User: What chemical problem does a binder face on the SAV-6107-like HEPN domain-containing protein from Nocardia?

Expert: The site is mostly helical, with arginines and acidic side chains interspersed among small nonpolar patches. Burying charged groups costs them their water, so a binder must offer suitable partners while also fitting the surface. The structures and binding effects discussed here all come from computation, not from measurement.

User: The target sequence is: MFDLCEGRKGQQMAGRNDGREHAGHDGRAGGLLRQADALLTDSAWEHEPGERFRTAYLAALRGAGAMIALTGADRAPRARSRSAWVLLRRASPEFAMWADYFEAHSQLRADLEAGLDRAITDTRADEFCSRVGAFLYDVDDALVAAAKTRPQPSRDRDMTA

The starting 65-residue minibinder is: MTEIEFFVVRRGNNRTYAARIRDDRGPRYVLFEEYVLEDGDFVDPDDPDDIDEAMDYITEEFLDR

Backbone model:
């Protein structure tokens, strides 16, 4: 019996669904945000802080992916890197601080994976999960705003020749 | 003068592919999972084509700097 594994009710954003959230989230960006939400929910079920941190980090990557897909940052000319954090910073200046925050945690992730199993505490993992949650809300707001204003300012045949 | 060392770490059922980059700025790590593939998706560690694609991007990013 997996009553506590159902953390679904604690994570559902049902009360905000006045037809605005998720209603305009189709395509790749919406799919990636849904994956991010699912991963963040999964992280709440991880009792080991290292695994919780790892799963939340994967959620953040999907959130960045949603912004990248929304803006086309991965197909923009002269992208120097295909790192999600570099592309997130390019996708929107409003997300630059998020990109800096998560990129700083790339090194911690690499150290943890390379053999420091107990480098992260429950408190640190919980803080990180909370930050990812806040990031995903900002991503959701950006997707809603884009759906409201015609998401084609740059994609319309590249208007250049 | 840039050195790239690819490796994989196994933790339980998870595999994490990474690269260690050494250049004039000192050592740093990047994770394959941080990379956005050509179709806009992220790396599936069980898909060798995804792994190869990410290796190409990491190589281009750091050896071309």
């Amino acid at each position: 019996m997996f009553d506590l594994c159902e953390g679904r009710k604690g994570q559902q954003m049902a009360g905000r669904n006045d037809g605005r959230e998720h209603a305009g989230h189709d395509g790749r960006a919406g799919g990636l945000l849904r994956q991010a939400d699912a991963l963040l929910t999964d992280s709440a079920w991880e009792h080991e802080p290292g695994e919780r941190f790892r799963t939340a980090y994967l959620a953040a990557l999907r959130g960045a992916g949603a912004m990248i897909a929304l803006t086309g940052a991965d197909r923009a000319p002269r992208a120097r890197s295909r790192s999600a954090w570099v592309l997130l910073r390019r996708a929107s200046p409003e997300f630059a601080m998020w990109a800096d925050y998560f990129e700083a945690h790339s090194q911690l992730r690499a150290d943890l994976e390379a053999g420091l199993d107990r480098a992260i505490t429950d408190t640190r993992a919980d803080e990180f999960c909370s930050r990812v949650g806040a990031f995903l809300y900002d991503v959701d707001d950006a997707l809603v705003a884009a759906a409201k204003t015609r998401p084609q300012p740059s994609r319309d045949r590249d208007m250049t020749a | 003068m840039t050195e790239i060392e690819f490796f994989v770490v196994r933790r339980g059922n998870n595999r994490t592919y990474a690269a260690r980059i050494r250049d004039d700025r000192g050592p740093r790590y990047v994770l394959f999972e941080e990379y956005v593939l050509e179709d806009g998706d992220f790396v599936d560690p069980d898909d060798p084509d995804d792994i190869d694609e990410a290796m190409d991007y990491i190589t281009e990013e750091f050896l071309d700097r």

Each variant is made from the best design so far and compared with it. What happens with E34F and L37Q in the binder's long loop, plus Y57E and E61S in its helix?

Expert: Binding is predicted to weaken greatly, so the starting design stays. Binder Glu34 originally hydrogen-bonds to target Tyr57 and Ser106, which phenylalanine's side chain cannot do. Binder Leu37, Tyr57 and Glu61 meet the target loop at Ser81 and Arg82. The variant has no reliably placed complex, so its contacts cannot single out a cause.

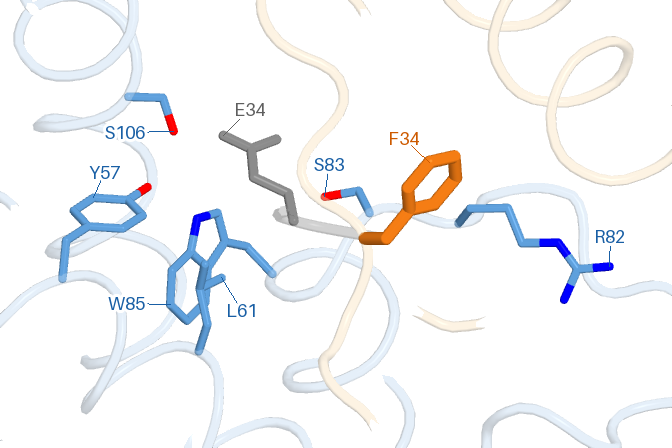
E34F near target Tyr57, Leu61 and Ser106, with the old side chain gray, the new one orange and target residues blue. Here and below, any dashes link polar atoms that lie close in one sampled model; the text goes by what most predictions agree on, which may be fewer bonds.

User: What about R11K and T16E, on the first and second strands?

Expert: The modelled interaction is essentially unchanged, and neither is kept. Lys11 loses arginine's contact with target Glu113. Glu16 gains salt bridges to target Arg54 and Arg109, but replaces threonine's hydrogen bond to Glu113 with a nearby like charge. Gains and losses may cancel.

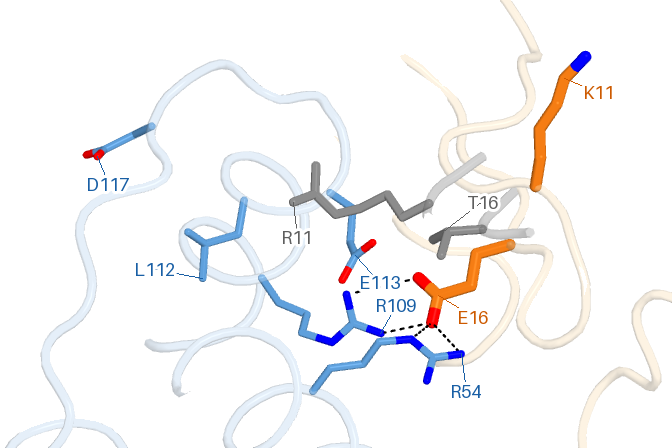
T16E and R11K with target Arg54, Arg109 and Glu113.

User: And R28W on the third strand, with E34D, L37E and F42L in the long loop?

Expert: The modelled interaction gets much weaker, and the variant is dropped. Binder position 28 remains peripheral, while Asp34 and Glu37 preserve the earlier hydrogen bonds. Leu42 still touches target Leu61 and Arg62, but no longer reaches Gly65 and Ala84 as phenylalanine does. Poorer filling of that patch is one possible cause.

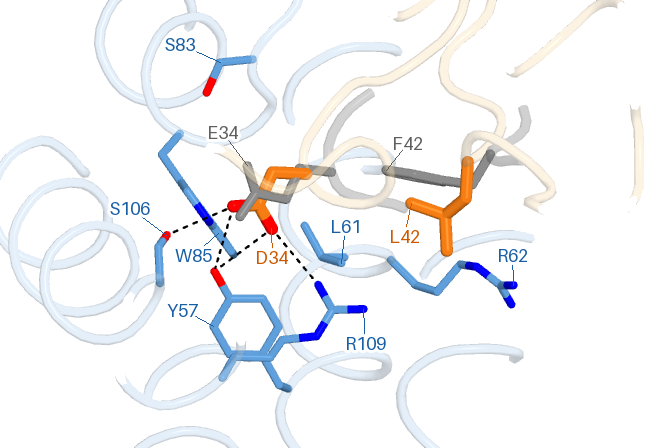
E34D and F42L with target Tyr57, Leu61, Arg62 and Ser106.

User: Suppose E34D is paired with Y29R, on the third strand.

Expert: This pair is predicted to strengthen binding and becomes the best design so far. Binder Tyr29 lies against target Gln107 and Ala110, whereas Arg29 forms a salt bridge with Asp111. The shorter Asp34 retains the hydrogen bonds to target Tyr57 and Ser106, and rests against Tyr57 instead of Leu61. Either mutation could contribute.

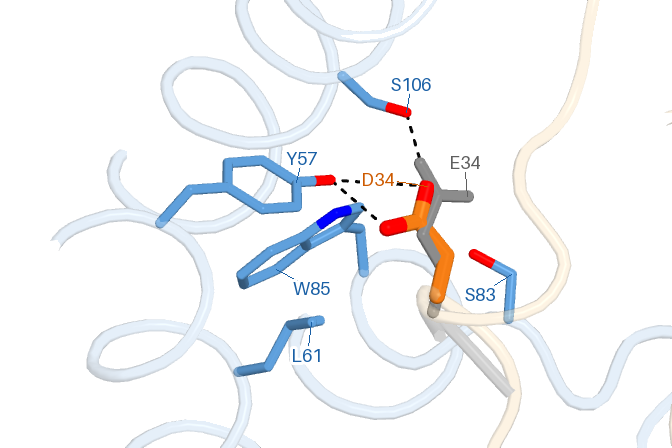
E34D with target Tyr57, Leu61 and Ser106.

User: How does R11Y fare with the loop mutations E38H and G40W and the helix mutation Y57W?

Expert: A large weakening of binding is predicted, so none is kept. Binder Arg11, by now paired with target Glu51, gives way to a tyrosine that meets Arg54 and Arg109. Trp40 adds bulk against target Arg28, Ala69 and Asp74, while His38 stays marginal and Trp57 keeps the contact with Arg82. Binder Phe42 loses target Ala84, so the new rings may disturb the existing fit.

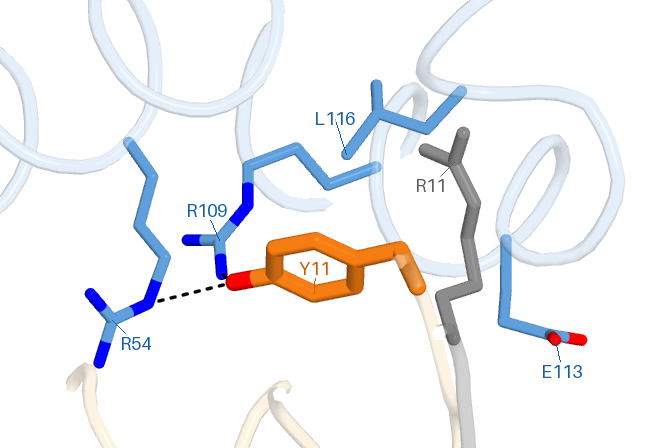
R11Y with target Arg54, Arg109 and Glu113, the old binder laid onto the new pose.

User: What about N14S on the second strand, with D34E, G40A and Y57W?

Expert: The modelled interaction gets weaker, and the variant is set aside. Ser14 loses asparagine's contact with target Arg54. Glu34 keeps the hydrogen bonds, Trp57 still meets target Arg82, and Ala40 gains backbone hydrogen bonds to target Arg28 and Asp74. Shortening residue 14 or lengthening residue 34 may outweigh those additions.

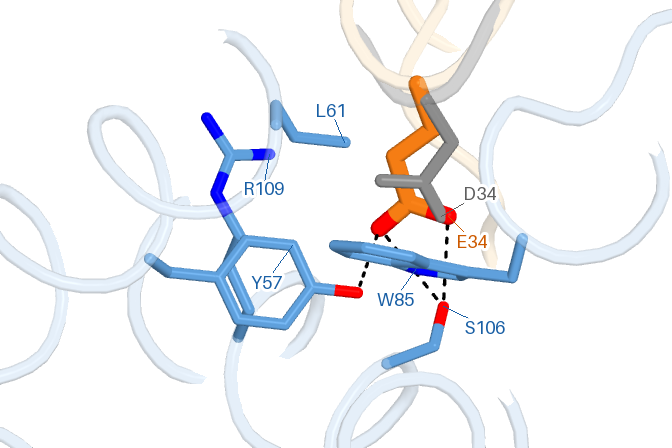
D34E with target Tyr57, Leu61 and Ser106.

User: What does L31T do alone, on the third strand?

Expert: It is predicted to weaken binding, so leucine stays. Leu31 lies across target Arg109 and Ala110. Threonine keeps the Ala110 contact but exchanges close packing with Arg109 for a hydrogen bond. Arginine has a nonpolar stem, and covering it seems worth more here than adding a polar partner.

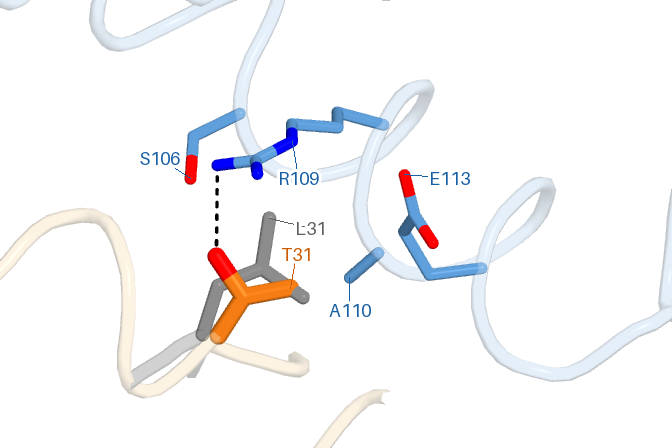
L31T with target Arg109 and Ala110.

User: And R11Q and R29M on the strands, E33N in the loop and E61D in the helix?

Expert: Predicted binding weakens, and these are discarded. Binder positions 11, 29 and 33 lose their salt bridges to target Glu51, Asp111 and Arg109, respectively. Instead, Gln11 hydrogen-bonds to the target's Leu112 backbone, Met29 touches Ala110, and Asn33 hydrogen-bonds to Arg109. Asp61 still engages target Ser81. The neutral replacements may collectively fall short of the charge pairs.

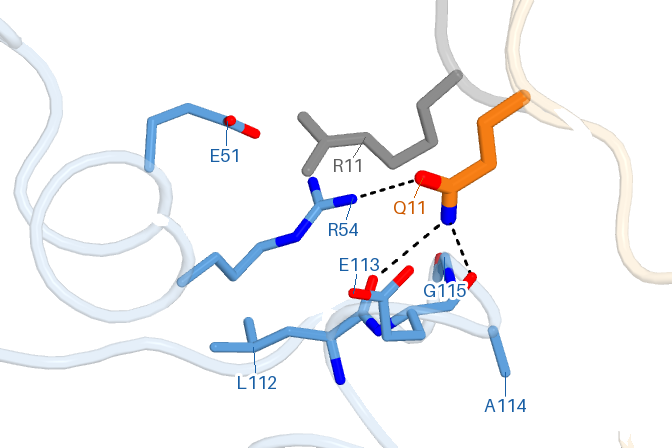
R11Q with target Glu51, Leu112 and Glu113.

User: What follows from L31N together with the loop mutations N13D, D39N and F42P?

Expert: The modelled interaction becomes far weaker, so the variant is dropped. Asn31 only grazes the target surface that leucine covers, and Pro42 retains just Arg62 from phenylalanine's patch. Asn39 loses the backbone hydrogen bond to target Arg28, while position 13 has no steady partner either way. The binder also shifts, perhaps because it loses nonpolar support at both 31 and 42.

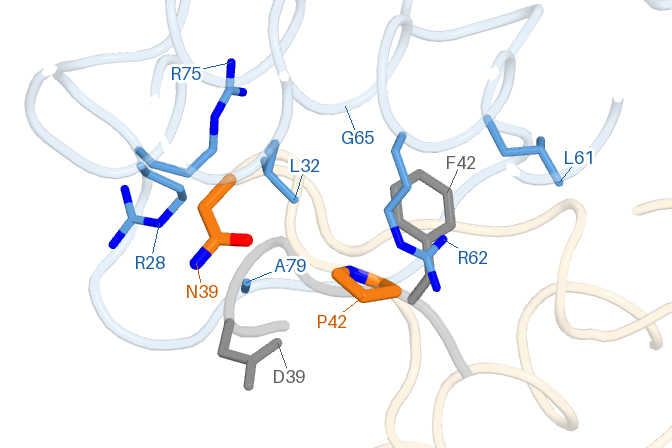
F42P and D39N with target Arg28, Leu61, Arg62 and Gly65.

User: What if R29Y is combined with V36I in the long loop?

Expert: Together they are predicted to weaken binding and are not kept. Tyr29 gives up the salt bridge to target Asp111 and only brushes Ser106 and Gln107. Ile36 preserves valine's backbone bonds to target Arg82 and contacts with Ala84 and Leu87, and adds Ile68. The loss is more visible at 29, though isoleucine may also fit less comfortably.

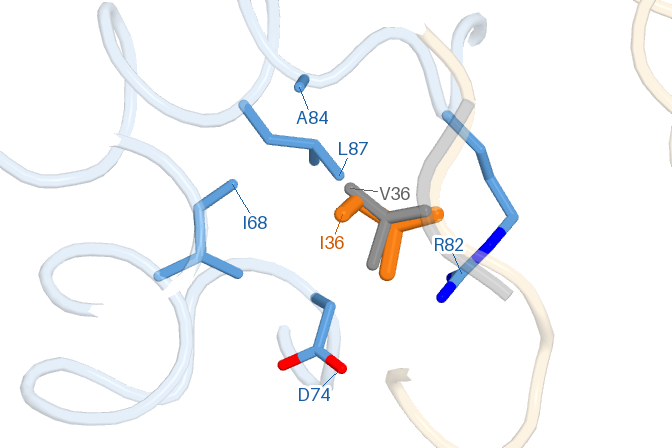
V36I with target Ile68, Arg82, Ala84 and Leu87.

User: How about D34T, with R65F at the binder's C terminus?

Expert: Predicted binding falls sharply, and the best design so far stands. Threonine lacks the charge and reach of Asp34, the partner of target Tyr57 and Ser106. Phe65 removes a like charge beside target Arg80, which might seem helpful. No dependable binding arrangement emerges, so the new contacts are unknown.

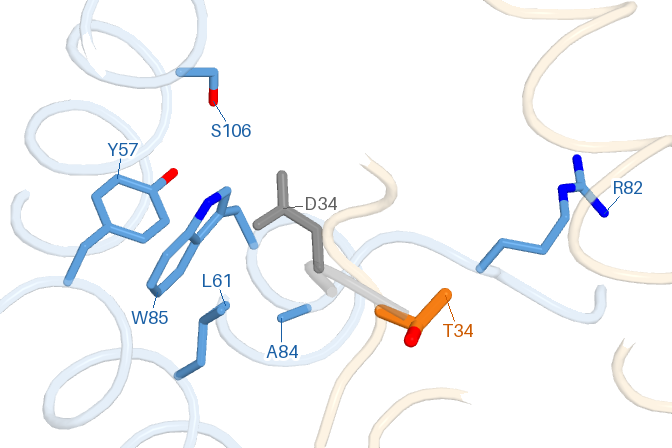
D34T with target Tyr57, Leu61 and Ser106.

User: What does N14R do by itself?

Expert: The modelled interaction gets stronger, making this the best design so far. Like asparagine, Arg14 rests against target Arg54, but it also forms a salt bridge with Glu51, which binder Arg11 relinquishes. Position 14 may be better placed to serve that acid, enough to offset the like charge of Arg54.

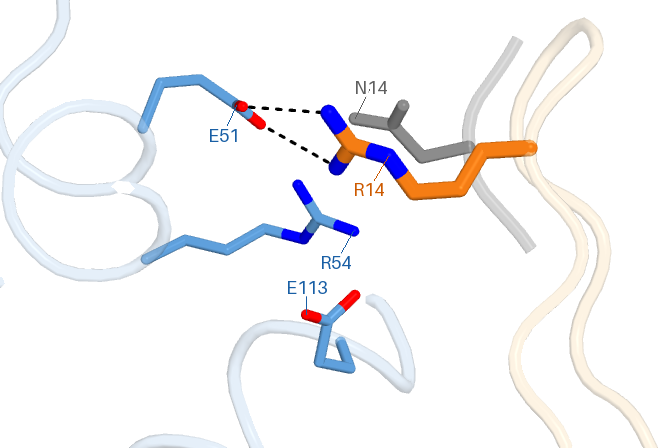
N14R with target Glu51, Arg54 and Glu113.

User: And R14G and R29Y on the strands, with V36F and L37F in the loop?

Expert: These are predicted to weaken binding substantially, and none carries forward. Gly14 abandons target Glu51 and Arg54, and Tyr29 loses Asp111. Phe36 reaches target Gly65, Ile68 and Asp74 but leaves Ala84, while both loop positions retain backbone bonds to Arg82. Lost charge pairing and extra loop bulk are both plausible costs.

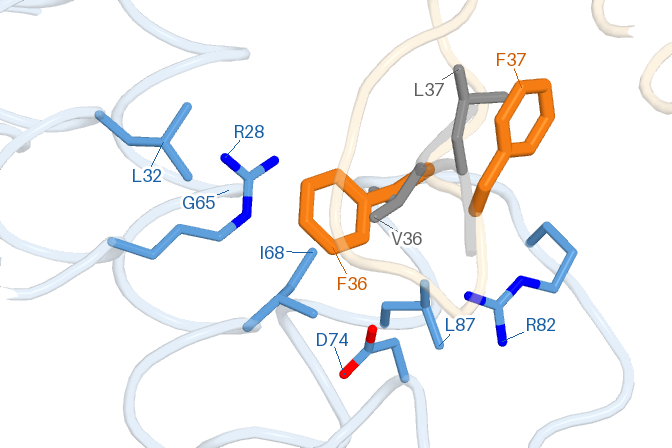
V36F and L37F with target Gly65, Ile68, Arg82 and Leu87.

User: What about V9L on the first strand, R29M, G40A and the helix mutation E60R?

Expert: Predicted binding holds about level, so the variant is not adopted. Leu9 adds target Glu113 to valine's contact with Ala114, Ala40 touches Ala69, and Arg60 merely skims Arg80. Met29 trades the bonds to target Gln107 and Asp111 for contact with Ala110. That salt bridge thus appears dispensable here, perhaps because added packing compensates.

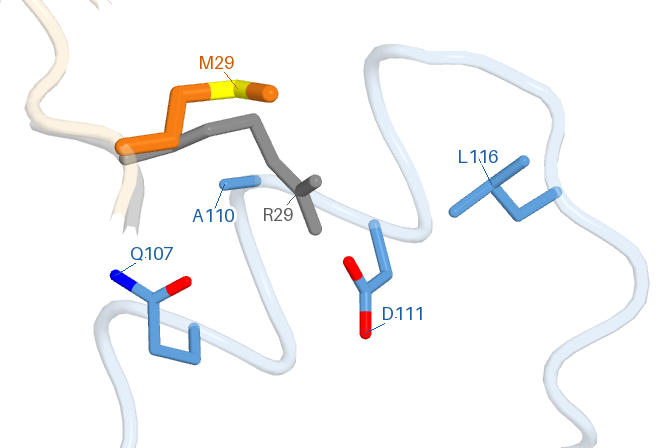
R29M with target Gln107, Ala110 and Asp111.

User: What happens with D34I alone?

Expert: The modelled interaction weakens drastically, so aspartate stays. In the best design so far, Asp34 touches target Leu61, pairs with Arg109 and shares a backbone hydrogen bond with Ala84. With isoleucine, the complex cannot be placed reliably. The phenylalanine and threonine variants behave likewise, suggesting that this spot needs a carboxylate, and branching near the backbone may add to the problem.

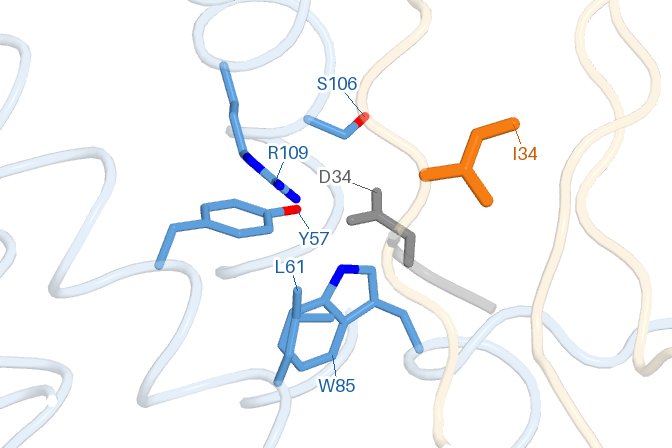
D34I with target Tyr57, Leu61, Ser106 and Arg109, the variant laid onto the earlier design's pose.

User: And L37A with D41H, both in the long loop?

Expert: Binding is predicted to weaken, and both are discarded. His41 loses aspartate's salt bridge to target Arg28. Ala37 loses the backbone hydrogen bond to target Arg82, and neighbouring binder Val36 gives up part of its bonding to Arg82 and its contact with Leu87. Side chains may therefore matter here by holding the backbone in position.

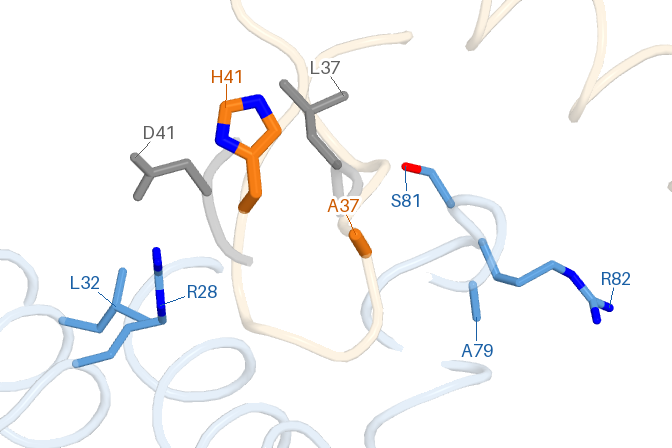
L37A and D41H with target Arg28, Ser81 and Arg82.

User: What does V9L do on its own?

Expert: It makes no appreciable difference to predicted binding, so valine stays. Leucine extends the contact from target Ala114 to Glu113, and binder Arg14 gains a salt bridge with Glu113. These additions bring no evident benefit, and the contacts do not explain why.

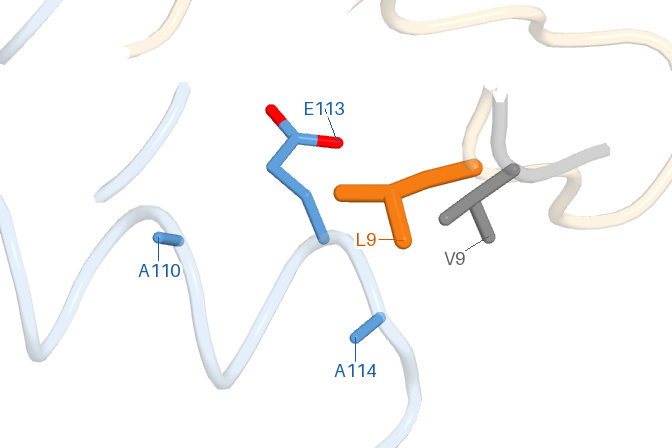
V9L with target Ala110, Glu113 and Ala114.

User: Suppose V9L comes with Y17P and R28Y on the second and third strands, and D41N in the loop.

Expert: This combination is predicted to strengthen binding and becomes the best design so far. Leu9 now spans target Ala110, Glu113 and Ala114, and Asn41 replaces the salt bridge to target Arg28 with a hydrogen bond. Binder Pro17 and Tyr28, like their predecessors, make little or no contact. Binder Arg11 gains salt bridges to target Glu51 and Asp117, though Asp34 loses its bridge to Arg109. The strands may sit differently, but no single mutation can take the credit.

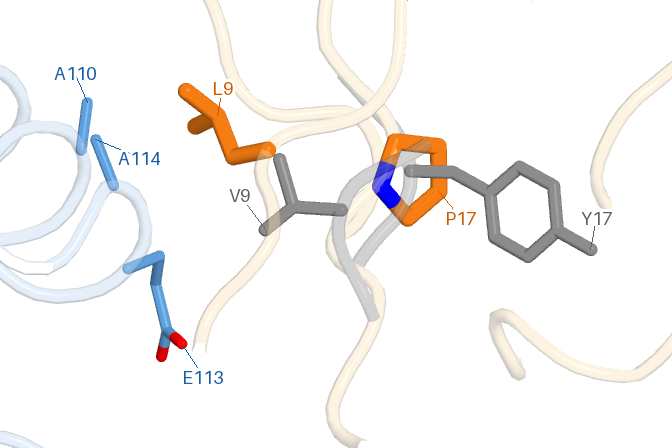
V9L and Y17P with target Ala110, Glu113 and Ala114.

User: Which design is best overall?

Expert: That last variant, which carries V9L, N14R, Y17P, R28Y, Y29R, E34D and D41N. Its predicted binding is much stronger than the starting design's, and its interface is modelled with confidence.

Its sequence is: MTEIEFFVLRRGNRRTPAARIRDDRGPYRVLFEDYVLEDGNFVDPDDPDDIDEAMDYITEEFLDR

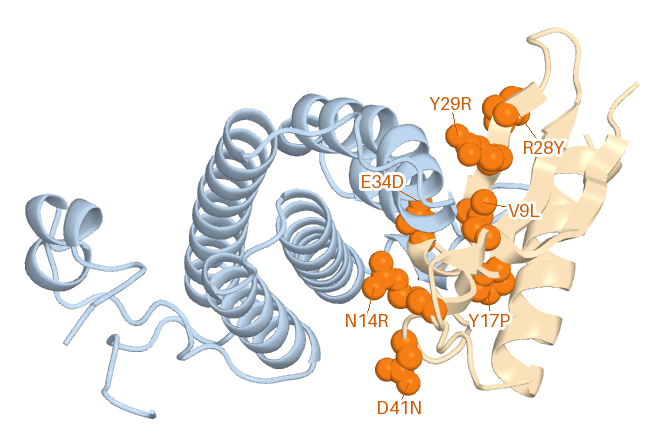
The whole final complex, with the target pale blue, the binder pale orange and side chains that differ from the start as orange spheres.

User: So what does this target want from a binder?

Expert: The predictions favor an acid at binder position 34, near target Tyr57, Ser106 and Arg109, with aspartate in the best design and glutamate also accommodated. Around it, they favor a loop whose backbone bonds to target Arg82 and Ala84, with Val36 against Leu87 and Phe42 over Leu61, Arg62 and Gly65.

On the strands, they favor Leu31 across target Arg109 and Ala110, and Arg14 facing Glu51. Binder Arg11 and Arg29 also meet target acids, and Glu33 pairs with target Arg109, though their individual value is less certain.

The clearest things to avoid are replacing the acid at 34 with a nonpolar side chain and putting a small polar one at 31. Shrinking residues 14, 37 or 42, or crowding the loop with aromatic rings, also accompanies weaker predicted binding, but only in combination with other mutations.